# Fitting a nanobody to an NYN domain

How can a binder grip a surface that is both charged and greasy? The site here, on an NYN domain-containing protein from Camelineae, is largely helical and mixes acidic side chains with hydrophobic ones. Covering the hydrophobic ones is favorable, but covering a charge is costly unless a partner replaces the displaced water.

Target sequence: MLLGGVPTGVFWDTVDCKISDDRSVAEVTQNIKKKLTEVGIDGTDVVSIRAYGDDDDDGKDHDFNSAGVSFTHSPAGERDARHDQIFSDVFSWVKENPAPANLVLFMDMGDPTDEFESIVIYLLMKSNYRYLLGLELP

Starting nanobody: QVQLVESGGALVQPGGSLRLSCAASGFTSEPLYSRWYRQAPGKEREWVAGMVYRNGKTSYEDSVKGRFTISRDDARNTVYLQMNSLKPEDTAVYYCNVFSMNSYWGQGTQVTVSS

A model of the two together, with the target as the first chain:
């Protein structure tokens, strides 16, 4: 359960959790913020939204930046490298945002290699961080 | 500075065995997990095996289950991949990967399984 009144960081794997062709980055970003409001997270407490993708297409960075979302690229086909980058950035984020704080992760952790990533989540919970793990974008 | 060095790759006949080593140095705290990957010519790098440092839990890609074993020697800061019953399709460059706040990779060691 997420905690109101503390910083919230959103980390979004755009390969695992793709935007359907009929929706824009801006629409999905707004829906993420709306979902967070529904669970008690004020929009001003969302201090960052970071997105992670495979390749850099013309206009892709622009779409994310226009929606206030930073975008980081990883080599195509390197799912574990992208996930490692997400968790490396989570560790950096928690240094800047001491507990209690919330982590909202949009990523697929159903692959056998994801057992190792669940240990990172467990350690963060023991340090009084709250999290939401989502596979489907609102 | 973190450094990972793989060794033990060789040419072996089908049905043979090899043990790969990944010597780690420069870590300031215990890593969270380690993994072995492999890459055959013209193919994407694929995950082979992994191990969680804290509790020693291991997992394996289906095609290597029962043949490969990941392990470690904490005193030597070394991760191993024991490979038994080797097949020609195991031919690849094998890479060690260790995660501890960041992801670190070794240079790779060549394994060739051929008559």
């Amino acid at each position: 359960m997420l905690l109101g009144g503390v910083p919230t960081g959103v980390f979004w794997d755009t390969v695992d959790c793709k935007i359907s062709d009929d929706r824009s980055v801006a629409e999905v970003t707004q829906n993420i913020k709306k979902k967070l409001t529904e669970v008690g997270i004020d929009g001003t407490d969302v201090v960052s939204i970071r997105a992670y993708g495979d390749d850099d297409d013309d206009g892709k960075d622009h779409d994310f930046n226009s929606a206030g979302v930073s975008f980081t690229h990883s080599p195509a086909g390197e799912r574990d490298a992208r996930h490692d980058q997400i968790f490396s950035d989570v560790f950096s984020w928690v240094k800047e945002n001491p507990a209690p704080a919330n982590l909202v992760l949009f990523m697929d952790m159903g692959d056998p290699t994801d057992e190792f990533e669940s240990i990172v989540i467990y350690l963060l919970m023991k340090s009084n961080y709250r999290y939401l793990l989502g596979l489907e974008l609102p | 500075q973190v450094q990972l060095v793989e060794s033990g790759g060789a040419l072996v006949q089908p049905g043979g065995s090899l043990r790969l080593s990944c010597a780690a140095s420069g870590f300031t705290s215990e890593p969270l997990y380690s993994r072995w990957y492999r890459q055959a010519p013209g193919k994407e790098r694929e995950w082979v095996a992994g191990m969680v440092y804290r509790n020693g839990k291991t997992s394996y890609e289906d095609s290597v289950k029962g043949r490969f074993t990941i392990s470690r020697d904490d005193a030597r800061n070394t991760v191993y991949l024991q490979m038994n019953s080797l097949k020609p399709e195991d031919t690849a460059v094998y890479y060690c990967n260790v995660f501890s706040m960041n992801s670190y990779w070794g240079q790779g060691t060549q394994v060739t399984v051929s008559s």

All structures and changes in binding here are predictions, not measurements. Numbering is sequential along each chain, with no antibody scheme. Mutations are always in the binder, and the parent is the best design so far.

## R54K/F99V

Problem: The starting nanobody has no reliable placement on the target, so its contacts are unknown. R54K keeps a positive charge in CDR2, while F99V removes a CDR3 ring. Should this be considered a gain-of-binding variant?

Solution: No, it is predicted to lose binding. Its placement is also uncertain, so no contact explains the loss.

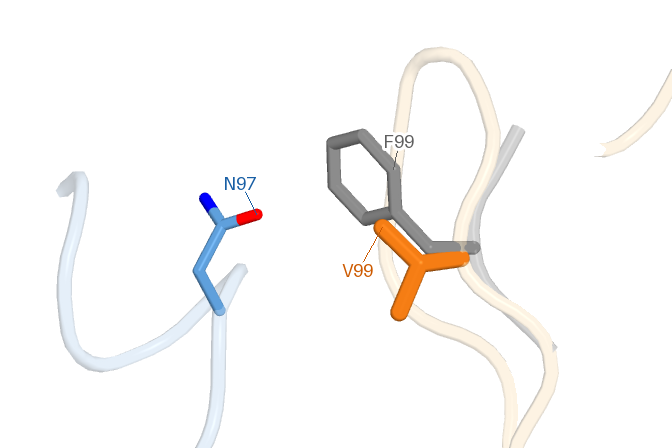
F99V near target Asn97, with the parent overlaid on the new pose; old side chains are gray, new ones orange and target residues blue. Dashes in these pictures mark polar contacts in a single prediction; the text counts only contacts that most of the models share.

## Y33V/N102P

Problem: Valine replaces a CDR1 tyrosine, and rigid proline a CDR3 asparagine. Does the variant gain or lose affinity?

Solution: It loses predicted affinity. Both mutations remove hydrogen-bonding groups, but without a credible pose the cause stays open.

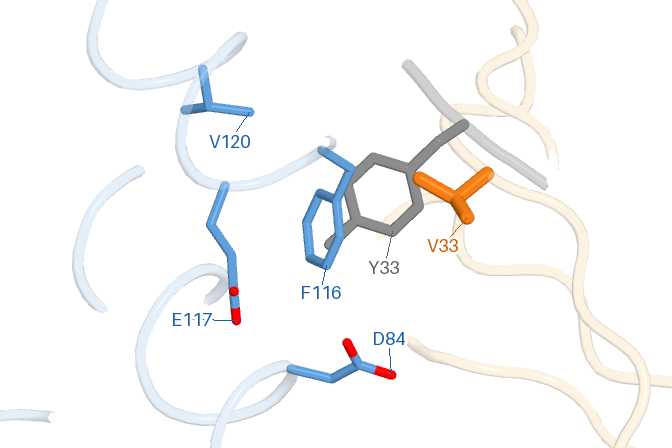
Y33V near target Asp84, Phe116, Glu117 and Val120.

## Y33G/S103A

Problem: These mutations strip away the Tyr33 side chain and the hydroxyl of CDR3's Ser103. What does that do to affinity?

Solution: It reduces it, in the prediction. Glycine may loosen the loop, though no dependable contacts support that idea.

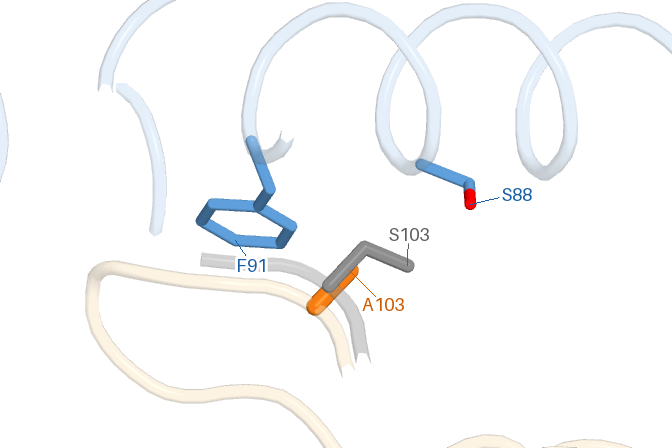
S103A near target Ser88 and Phe91, with the parent overlaid.

## Y33T/R35D

Problem: In CDR1, Tyr33 shrinks to threonine and Arg35 becomes negative. Would the complex be more or less stable?

Solution: Less stable, as modelled. Aspartate could be repelled by an acidic surface, but the binder's position remains unresolved.

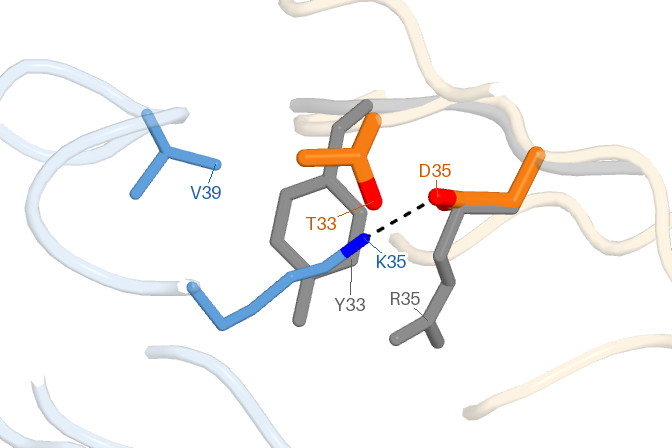
Y33T/R35D near target Lys35 and Val39, with the parent overlaid.

## R54I/M101G

Problem: Isoleucine replaces charged Arg54, and CDR3 loses its methionine side chain. Would swapping the parent for this variant improve our hit?

Solution: No, it is a predicted setback, with no trustworthy interface to explain why.

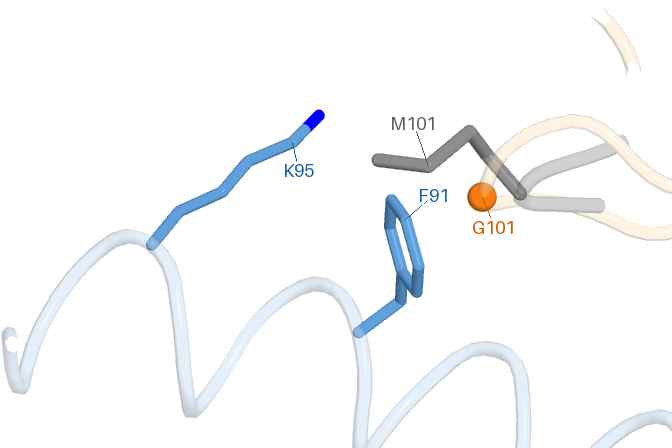
M101G near target Phe91 and Lys95.

## Y33L/R54V

Problem: Tyr33 and Arg54, whose partners are unknown, both become aliphatic. Is this a gain-of-binding variant?

Solution: No, predicted binding is about neutral. A pose does emerge, with Leu33 against target Phe116 and Val54 against target Ile119, but these hydrophobic contacts bring no clear advantage. The parent stays.

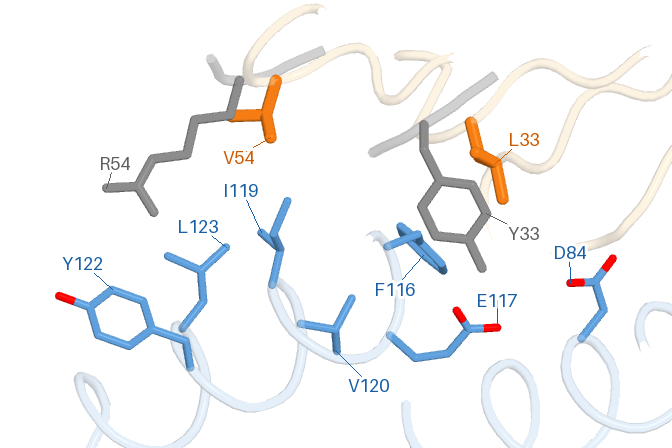
Y33L/R54V near target Phe116, Ile119 and their neighbors.

## L32H/M51L

Problem: CDR1's Leu32 becomes a more polar histidine, and CDR2's Met51 a branched leucine. Is affinity gained or lost?

Solution: Lost, by the prediction. The docking is too uncertain to implicate either mutation.

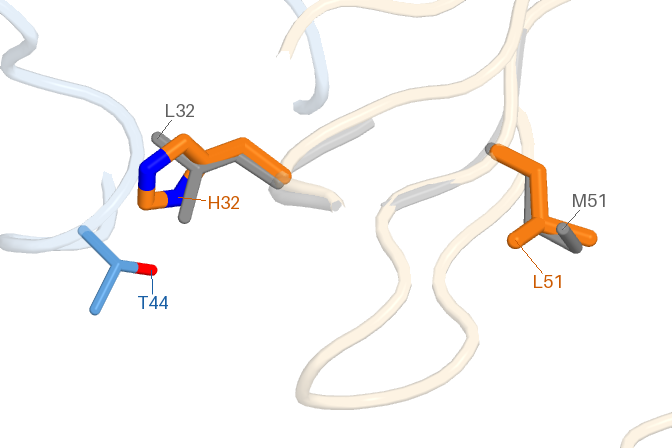
L32H/M51L near target Thr44, with the parent overlaid.

## Y33M/N102D

Problem: Flexible methionine replaces Tyr33, and Asn102 becomes its acidic counterpart. What happens to affinity?

Solution: Computed affinity falls. No convincing arrangement appears, leaving the reason unknown.

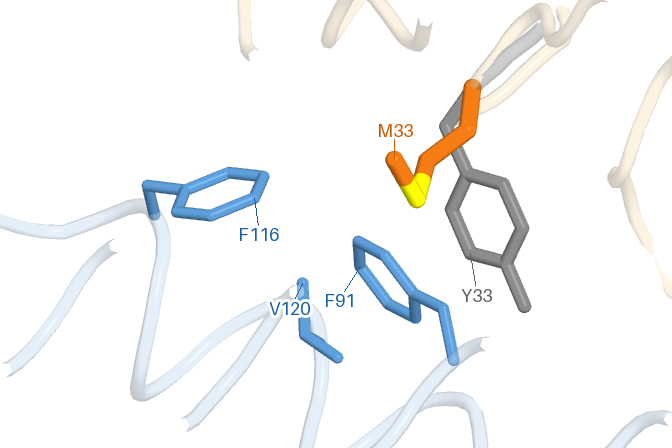
Y33M near target Phe91, Phe116 and Val120, with the parent overlaid.

## R35H/N97R

Problem: The binder gives up Arg35 and acquires an arginine at 97, at the base of CDR3. Would the complex be more or less stable?

Solution: Less stable, in the model. Relocating the charge yields no settled pose from which to read a cause.

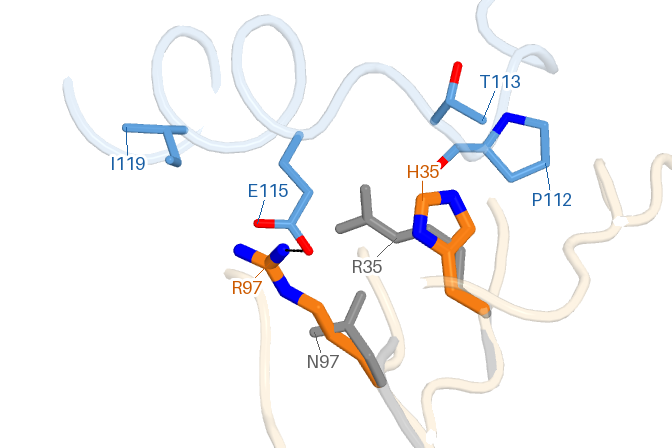
R35H/N97R near target Pro112, Thr113, Glu115 and Ile119, with the parent overlaid.

## L32Y/R54Y

Problem: Tyrosines replace Leu32 and Arg54, still without known partners, in the starting nanobody. Would this swap improve our hit?

Solution: Yes, it is a predicted improvement and becomes the parent. The binder now has a defined position. Tyr32 rests against target Phe91 and Ile119, while Tyr54 touches target Ser118 and hydrogen-bonds to Glu117.

Tyrosine plausibly suits this mixed surface because its ring covers area while its hydroxyl can satisfy a carboxylate. The mutations arrive together, so neither gets sole credit.

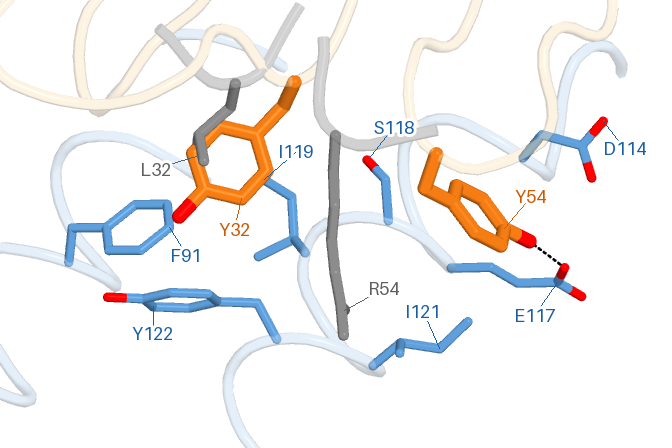
L32Y/R54Y near target Phe91, Glu117, Ser118 and Ile119.

## Y32L/N102S

Problem: In the new parent, Tyr32 contacts target Phe91 and Ile119, and Asn102 hydrogen-bonds to target Ser88. Does replacing them with leucine and serine make a gain-of-binding variant?

Solution: No, predicted binding drops sharply and the pose becomes unreliable. Serine may be too short to keep the asparagine's bond, but this pair cannot separate the two mutations' effects.

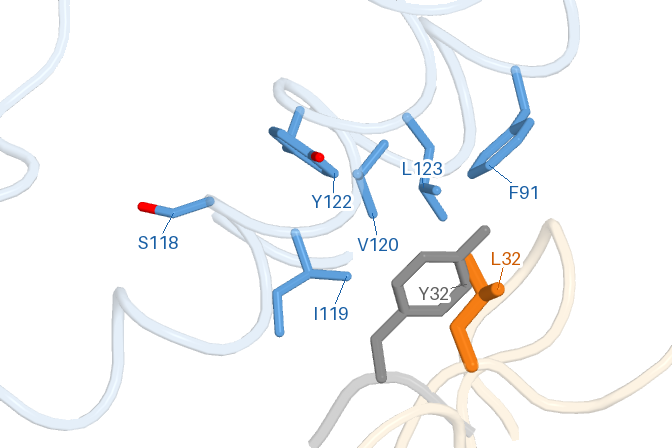
Y32L near target Phe91, Ile119 and Tyr122.

## Y32V/R35T

Problem: Valine replaces Tyr32 beside target Phe91 and Ile119. Threonine replaces Arg35, which forms salt bridges with target Asp80, Asp84 and Glu115. Does the variant gain or lose affinity?

Solution: It loses a great deal of predicted affinity, along with any clear placement. Short, neutral threonine probably leaves the acidic cluster uncompensated, and valine may also cost packing.

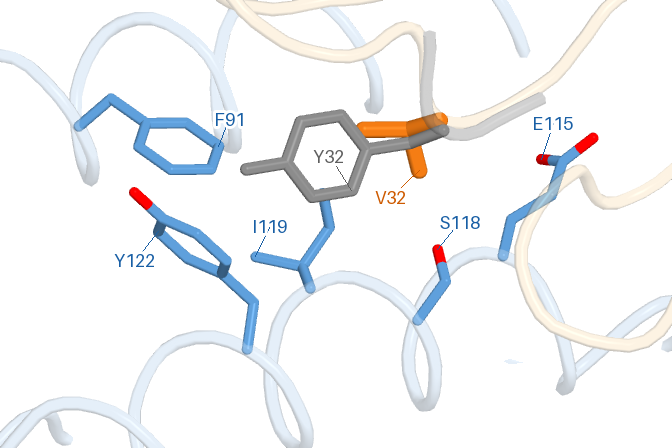
Y32V overlaid on the parent's pose, near target Phe91, Ile119 and Tyr122.

## Y33W/Y54I

Problem: Tyr33 hydrogen-bonds to target Asp84 and lies against it and Glu115. Tyr54 bonds to target Glu117 and touches Ser118. What do tryptophan and isoleucine, respectively, do to affinity?

Solution: They greatly reduce predicted affinity, and the interface is no longer well defined. Both hydroxyls vanish, which may deprive the target's carboxylates of partners. Tryptophan could also be too bulky.

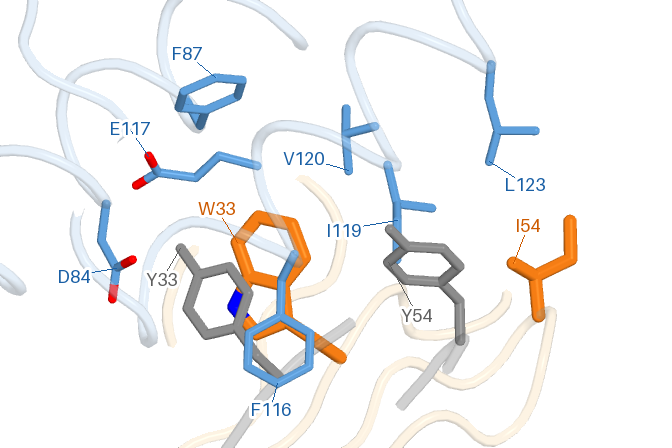
Y33W/Y54I near target Asp84, Phe116, Glu117 and Ile119.

## Y54I/N102G

Problem: These mutations replace the side chains that hydrogen-bond to target Glu117 and Ser88. Would the complex be more or less stable?

Solution: Far less stable, as computed, with no dependable pose. Neither isoleucine nor glycine has a side chain capable of those bonds. This fits the earlier losses involving 54 and 102 in this parent, without isolating either.

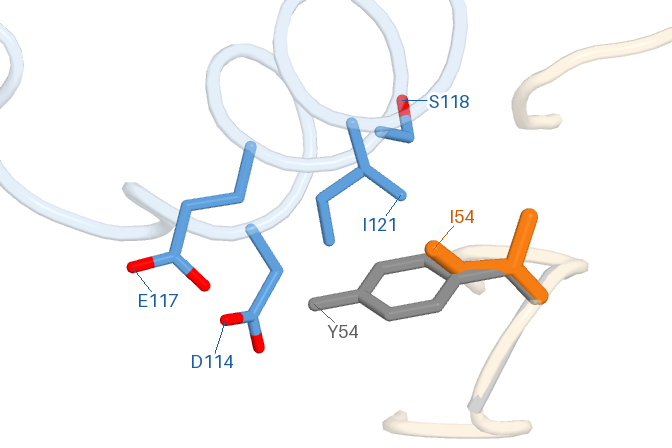
Y54I overlaid on the parent's pose, near target Asp114, Glu117, Ser118 and Ile121.

## Y32L/M101E

Problem: Leucine replaces Tyr32, next to target Phe91 and Ile119. Glutamate replaces Met101, which leans on target Phe91 and makes a backbone hydrogen bond with Ser88. Would this swap improve our hit?

Solution: Yes, the predicted improvement is large, and both mutations are kept. Leu32 nestles against target Ile119 and Tyr122. Glu101 retains methionine's contacts and adds a salt bridge to target Lys95. Elsewhere, binder Asn55 gains a hydrogen bond to target Asp114, while binder Tyr33 stops packing against Asp84 but stays hydrogen-bonded to it.

Glutamate likely fits because its methylenes can cover Phe91 while its tip reaches the lysine. Since Y32L also appears in a large loss with N102S, its companion mutation evidently matters, and leucine's own contribution remains unknown.

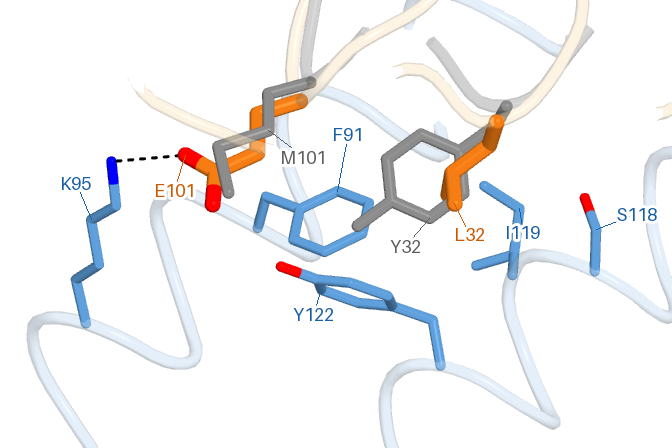
Y32L/M101E near target Phe91, Lys95, Ile119 and Tyr122.

## What the target wants

The best design comes from Y32L/M101E and is predicted to bind far better than the start. With Leu32 restored, it differs from the starting nanobody only by R54Y/M101E.

Final sequence: QVQLVESGGALVQPGGSLRLSCAASGFTSEPLYSRWYRQAPGKEREWVAGMVYYNGKTSYEDSVKGRFTISRDDARNTVYLQMNSLKPEDTAVYYCNVFSENSYWGQGTQVTVSS

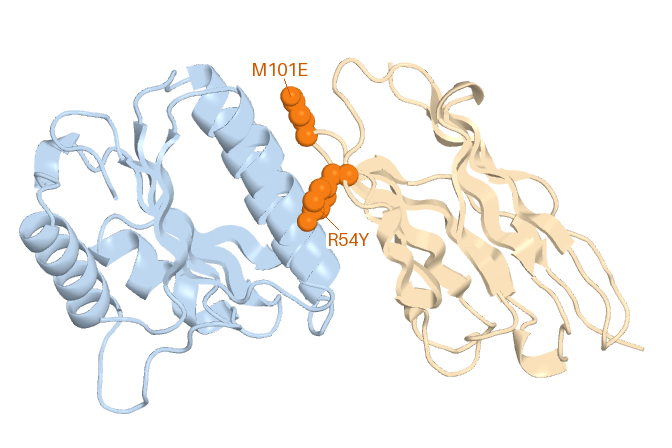
The final complex, with the target pale blue, the binder pale orange and side chains differing from the start as orange spheres.

The predictions favor positive charges and hydrogen-bond donors opposite the target's acids. Binder Arg35 pairs with Asp84 and Glu115, Lys57 with Asp114, and framework Arg45 with Glu78. Binder Tyr33 and Ser103 bond to Asp84, framework Tyr37 to Asp80, and Asn55 to Asp114. Position 54 favors tyrosine, which bonds to target Glu117 and covers Ser118 and Ile121.

The greasy patch calls for hydrophobic bulk: binder Phe99 against Phe87, Phe91 and Ile119, and Leu32 against Ile119 and Tyr122. Beside it, the predictions favor a long acidic side chain at 101 for target Lys95, and asparagine at 102 for target Ser88.

They argue against removing the charge at 35, removing the tyrosine hydroxyls at 33 and 54, shrinking 99, or replacing Asn102. Because every design changes two positions, these are inferred preferences, and actual binding remains unknown.